Interviewer: The target is an NYN domain-containing protein from Alphaproteobacteria.

Target sequence: MENQRRVAVYVDGFNLYHAIDELNVPKLKWLNLDALARSLLCPQETLVKCHYFTSIVDWNPKKEANHRAYIAAQRAQGVTITYGTFKTSKRHCAQFSRQCLFREEKRTDVALGVQIVADALTDVFDRLILVTADTDQIPSVSLVHKLRPNIQLTWAAPPNRMRNAREIGKIVKDRIEIKAGRLAACRLPQVIQDHQQKVIARIPPAYL

Starting minibinder: NKSPPEDEAFLAENRGRFLRLIARAYRDIQIGLDLAASDEGDADENQRRASRYYRKAQDILQQLADEA

Predicted complex (target, then binder):
């Protein structure tokens, strides 16, 4: 049997979502992350993990419902998910929404950074693909590079984010820009069913 | 063997300690996530407590990065 390089893909959920949202093509938001991760692999590679990092806010019911449908769809594709629920009063977040959003983004940054270093030190993968343009991940990526120099690092920049995060490219030389064509090829079906044909999730109307 | 010998010697001597520090960071992240998701107590105070644990985990990452 051929030796196959094990690849783990780590997705900064908020960072990717915002970049896709700025394309202003709503149906690209209904993204199959497992398919996206597999599209970034070489033919002789095996995907051992696609890990999605995000947070759910409970102060905006429509966004929460859309996000939970997205998470359910990803779980049905076999995506590993790390998320927390940001519990606060609706009055507080209506008044201080920027502060609430900052807390969510910082939690994602730290959890993702710890996970990639831990996985590198425990021999989870031979190649790491990081899907983000957040330069706050530079210390974690640098640490993986120093501690496990034989691990291949790949930076998969969200759409139109290569320029915004040039500092990541200084450390990670293998770079792929995720463009709209790739996103379009990796869309989820409008209805997600389990192996018993039970409906798990439907595309939110906002993504149509 | 593709890395410089001194880098491999450093990792061999420090791998156990680095793994223990990473385990602490994991635990701090999990404590923060549990606090942030809690329905018990004051949500704003729970978020502030969670943020302190995330900072502890981030400090561990910075320590490891500085040492390497």
């Amino acid at each position: 049997m051929e030796n196959q390089r094990r690849v783990a893909v780590y997705v900064d959920g908020f960072n990717l979502y915002h970049a896709i949202d700025e394309l202003n093509v709503p149906k690209l938001k209904w993204l199959n992350l497992d398919a996206l991760a597999r599209s970034l692999l070489c033919p002789q590679e095996t995907l051992v993990k696609c890990h999605y990092f995000t947070s759910i806010v409970d102060w905006n019911p429509k966004k929460e419902a859309n996000h939970r449908a997205y998470i359910a769809a990803q779980r049905a594709q076999g995506v590993t998910i790390t998320y927390g629920t940001f519990k606060t009063s609706k009055r507080h977040c209506a008044q201080f929404s920027r502060q609430c959003l900052f807390r969510e983004e910082k939690r994602t940054d730290v959890a993702l950074g710890v996970q990639i270093v831990a996985d590198a030190l425990t021999d989870v993968f031979d190649r790491l693909i990081l899907v983000t343009a957040d330069t706050d991940q530079i210390p974690s990526v640098s640490l993986v590079h120093k501690l496990r120099p034989n691990i291949q690092l790949t930076w998969a920049a969200p759409p139109n984010r290569m320029r915004n995060a040039r500092e990541i490219g200084k450390i990670v030389k293998d770079r792929i820009e995720i463009k709209a064509g790739r996103l379009a090829a990796c869309r989820l079906p409008q209805v997600i069913q389990d192996h018993q044909q039970k409906v798990i999730a439907r595309i939110p109307p906002a993504y149509l | 063997n593709k890395s410089p010998p001194e880098d491999e010697a450093f990792l061999a001597e420090n791998r156990g300690r680095f793994l223990r520090l990473i385990a602490r960071a994991y635990r701090d992240i999990q404590i923060g996530l549990d606090l942030a998701a809690s329905d018990e107590g004051d949500a704003d105070e729970n978020q502030r407590r969670a943020s302190r644990y995330y900072r502890k985990a981030q400090d561990i990452l910075q320590q490891l990065a500085d040492e390497a």

Designer: Every structure here is predicted, and every binding outcome is computed from those structures rather than measured.

Interviewer: Binder Phe18 rests against target Leu147. Does Phe18→Lys reduce affinity?

Designer: Yes, predicted affinity decreases, so the starting design remains the incumbent. The variant has no reliable placement on the target, probably because a charged side chain suits this hydrophobic spot poorly.

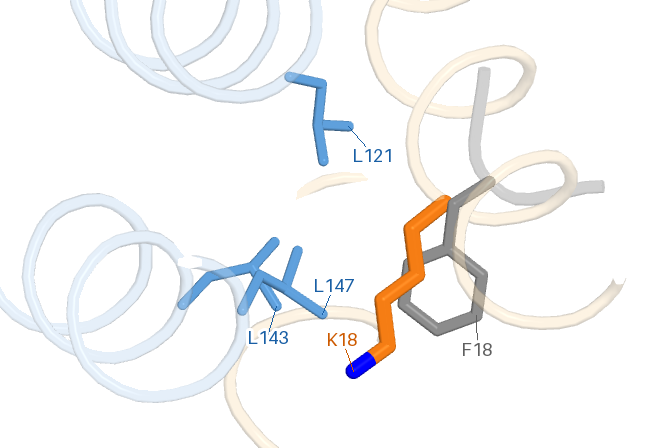
Phe18→Lys overlaid on the incumbent's pose, with the old side chain gray, the new orange, and target Leu121, Leu143 and Leu147 blue. Each close-up shows one of several predicted models, with close polar atoms joined by dashes; the text counts only contacts that most of the models share.

Interviewer: In the binder's second helix, Ala43 grazes target Lys87 and Thr88, while Leu61 meets target Gly113 and Val114. Is Ala43→Pro/Leu61→Val a weaker or stronger partner?

Designer: Stronger, by prediction, and it becomes the incumbent. Pro43 settles against target Thr88, and Val61 against target Pro139 and Ser140. The helix may seat better, though either replacement could be responsible.

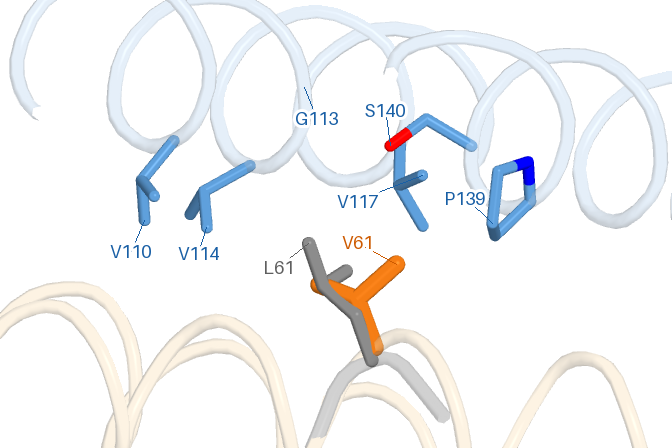
Leu61→Val with target Gly113, Val114, Pro139 and Ser140.

Interviewer: Binder Ala36 brushes target Thr85 and Lys87; Asp44 hydrogen-bonds to target Thr88 and touches His92. True or false: with Ala36→Tyr/Asp44→Pro, binding falls below the incumbent's.

Designer: True, predicted binding is far weaker, with no dependable pose. Proline may disrupt the second helix here, or tyrosine may crowd the target.

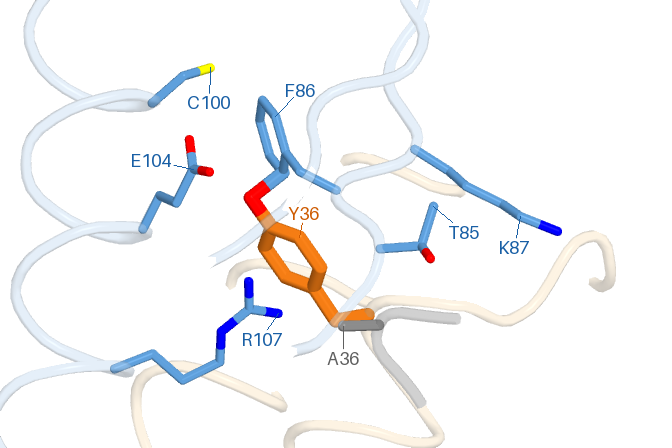
Ala36→Tyr with target Thr85, Phe86 and Lys87.

Interviewer: Binder Gln58 lies against target Val110. Does Gln58→Ser improve or worsen binding?

Designer: It worsens predicted binding. Serine still touches Val110, but contacts elsewhere disappear, including binder Tyr26's hydrogen bond to target Gln115. The longer, more helix-friendly glutamine may steady the pose.

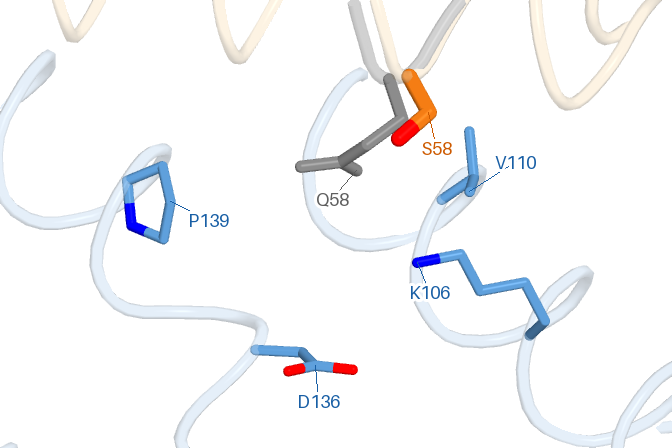
Gln58→Ser with target Lys106 and Val110.

Interviewer: Binder Leu11 lightly touches target Leu121, Leu147 and Arg148. What does Leu11→Lys do to the strength of the complex?

Designer: It weakens the modelled complex. Lysine puts a positive charge near target Arg148, so repulsion is a likely cause.

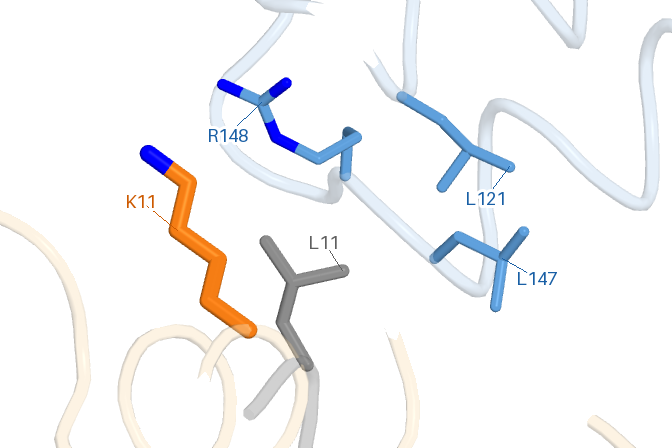
Leu11→Lys with target Leu121, Leu147 and Arg148.

Interviewer: In the binder's first helix, Tyr26 covers target Val114, Gln115 and Ala118, hydrogen-bonding to Gln115, while Leu33 meets target Arg107. Does Tyr26→Phe/Leu33→Asp reduce affinity?

Designer: No, predicted affinity rises greatly, making this the incumbent. Phe26 keeps the packing without the hydrogen bond, and Asp33 forms a salt bridge with Arg107. Charge pairing may help, as may having no hydroxyl to bury, but their shares are unresolved.

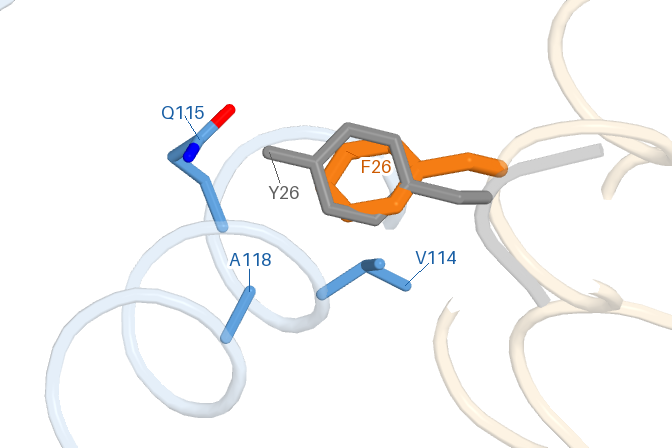
Tyr26→Phe with target Val114, Gln115 and Ala118.

Interviewer: Binder Ala25 sits against target Val114, and Leu64 against target Leu143. Is Ala25→Ile/Leu64→Val a weaker or stronger partner?

Designer: Much weaker, the prediction suggests, and no convincing pose emerges. Isoleucine may overfill a tight space, or valine may fall short of Leu143.

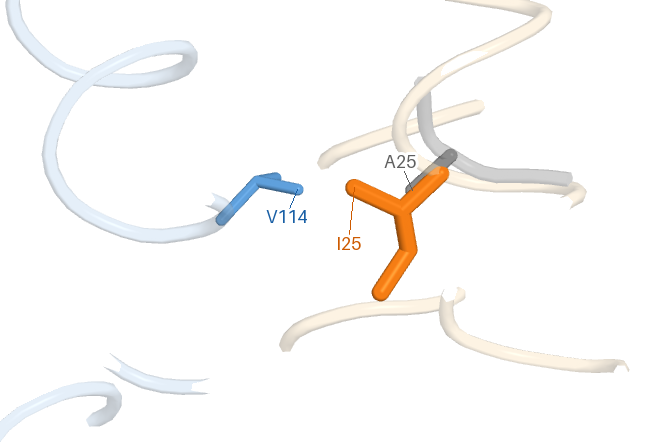
Ala25→Ile overlaid on the incumbent's pose, with target Val114.

Interviewer: Binder Val61 now touches target Val114 and Ser140. True or false: with Val61→Leu, the binder no longer binds as well.

Designer: False; it is predicted to bind about as well, and valine stays. Leucine reaches target Gly113, Val114 and Val117, so either hydrophobic side chain seems to fit. That hints that Pro43 matters more in the earlier pair.

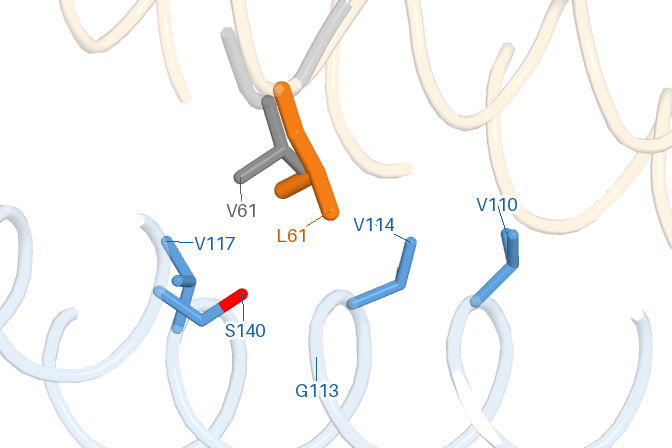
Val61→Leu with target Gly113, Val114, Val117 and Ser140.

Interviewer: Binder Asp39, in the loop, forms a salt bridge with target Lys87, and Asp44 touches target His92. Can you tell me whether Asp39→Glu/Asp44→Leu improves or worsens binding?

Designer: Neither; the prediction looks neutral, and the incumbent stays. Glu39 only grazes Lys87, while Leu44 keeps the His92 contact. Neither aspartate seems essential.

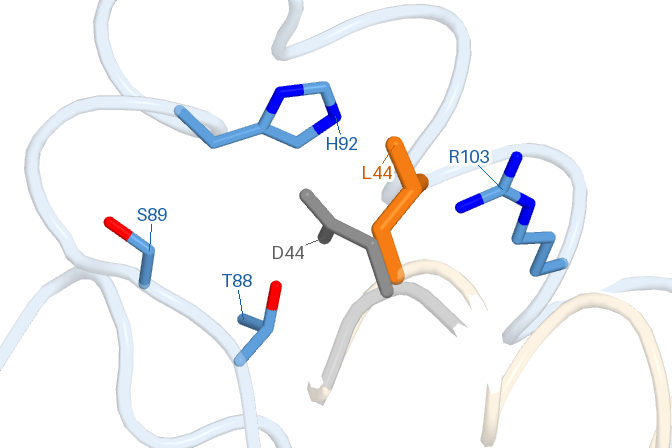
Asp44→Leu with target Thr88 and His92.

Interviewer: Binder Ala37 shares a backbone hydrogen bond with target Thr85. What does Ala37→Tyr do to the complex?

Designer: It is expected to weaken it. Tyrosine spreads over target Gly84, Thr85 and Phe86, but binder Gln47 loses its hydrogen bond to the backbone of target Lys87. The bulky ring may push neighbouring contacts apart.

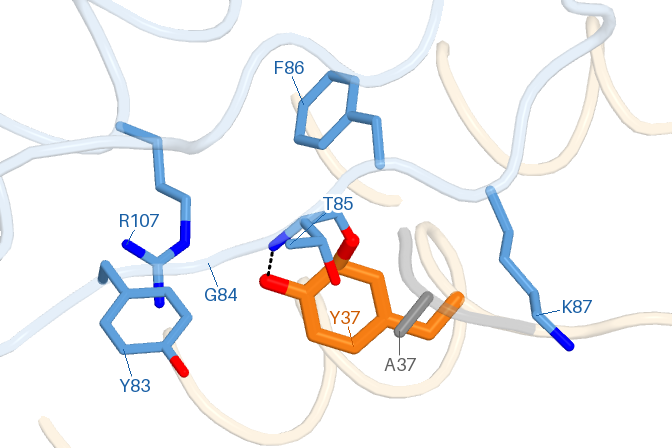
Ala37→Tyr with target Gly84, Thr85 and Phe86.

Interviewer: Binder Asp39 pairs with target Lys87, while binder Arg55 has no consistent partner. Does Asp39→Leu/Arg55→Glu reduce affinity?

Designer: No, computed affinity seems steady, and the incumbent stands. Leu39 leans on Lys87, and Glu55 just brushes target Lys106. Packing along the lysine may offset the lost salt bridge.

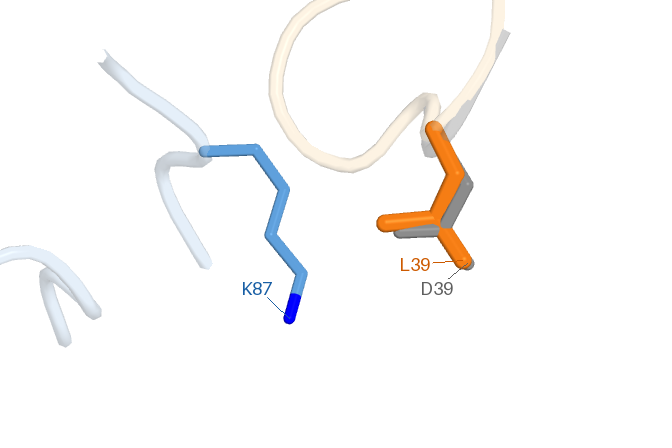
Asp39→Leu with target Lys87.

Interviewer: Binder Leu11 now rests on target Arg148, and Asp33 pairs with target Arg107. Is Leu11→Ser/Asp33→Ile a weaker or stronger partner?

Designer: Far weaker, as modelled. Ser11 holds no lasting contact, and Ile33 only skims target Gly84. Lost packing, the lost salt bridge or both could explain it.

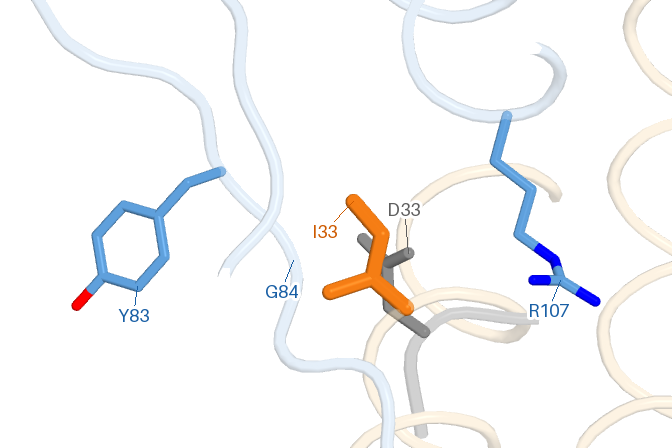
Asp33→Ile with target Gly84 and Arg107.

Interviewer: Binder Asp7 lies against target Pro149. True or false: with Asp7→Ala, binding falls below the incumbent's.

Designer: False; it is predicted to bind better and becomes the incumbent. Ala7 keeps that contact, binder Pro4 gains target Pro149 and Asn150, and binder Leu11 gains target Leu147. A small nonpolar side chain probably suits the proline ring better than a charge does.

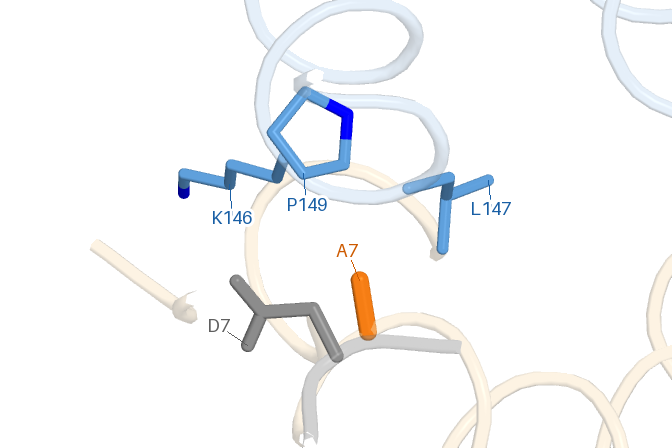
Asp7→Ala with target Leu147 and Pro149.

Interviewer: Binder Ser3 grazes target Pro149, and Ala65's backbone hydrogen-bonds to target Lys146. Does Ser3→Met/Ala65→Phe improve or worsen binding?

Designer: It worsens computed binding. Met3 meets target Arg148, and Phe65 keeps the bond while touching target Ser142 and Lys146. However, binder Leu11 loses target Leu147 and Arg148, so the added bulk may displace more useful packing.

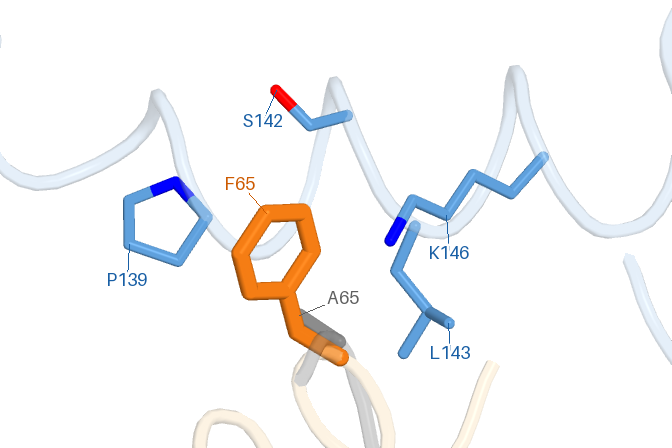
Ala65→Phe with target Ser142 and Lys146.

Interviewer: Binder Asp33 pairs with target Arg107; Gln47 touches target Phe86 and Arg103 and bonds to Lys87's backbone. What does Asp33→Trp/Gln47→Leu do to the strength of the complex?

Designer: Nothing notable in the prediction, so neither replacement is kept. Trp33 lies across target Thr82, Arg107 and Ala111, while Leu47 keeps the packing without the bond. Broader nonpolar contact may compensate for the lost polar interactions.

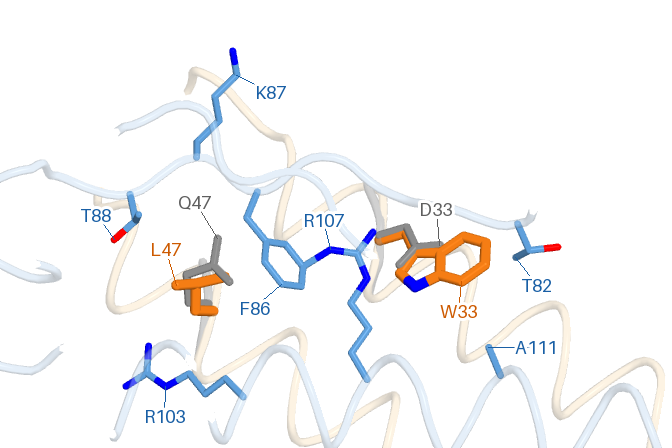
Asp33→Trp/Gln47→Leu with target Thr82, Phe86, Arg103, Arg107 and Ala111.

Interviewer: Which variant ranks best overall?

Designer: The one carrying Asp7→Ala/Tyr26→Phe/Leu33→Asp/Ala43→Pro/Leu61→Val, predicted to bind far better than the start.

Its sequence: NKSPPEAEAFLAENRGRFLRLIARAFRDIQIGDDLAASDEGDPDENQRRASRYYRKAQDIVQQLADEA

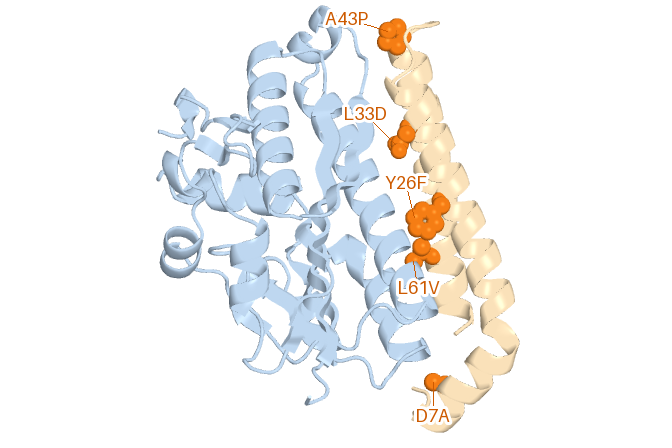
The final complex, with the target pale blue, the binder pale orange and side chains that differ from the start as orange spheres.

Interviewer: What does this target want from a binder?

Designer: The predictions favor a hydrophobic face along the target's helices. Binder Ile22, Ala25, Phe26 and Ile29 cover the target from Val110 to Ala118, binder Leu11 and Phe18 meet target Leu147, and binder Leu64 meets target Leu143. On the binder, they prefer alanine at 7 and 37, glutamine at 58 and possibly proline at 43, and accept valine or leucine at 61. Position 33 seems best when engaging target Arg107, through either an acid or a broad ring, while 39 and 44 tolerate leucine.

They disfavor lysine at binder positions 11 and 18, tyrosine at 37 and serine at 58. Extra bulk at 3, 25, 36 or 65, proline at 44, valine at 64, serine at 11 and isoleucine at 33 are also suspect, though each is seen only alongside another replacement.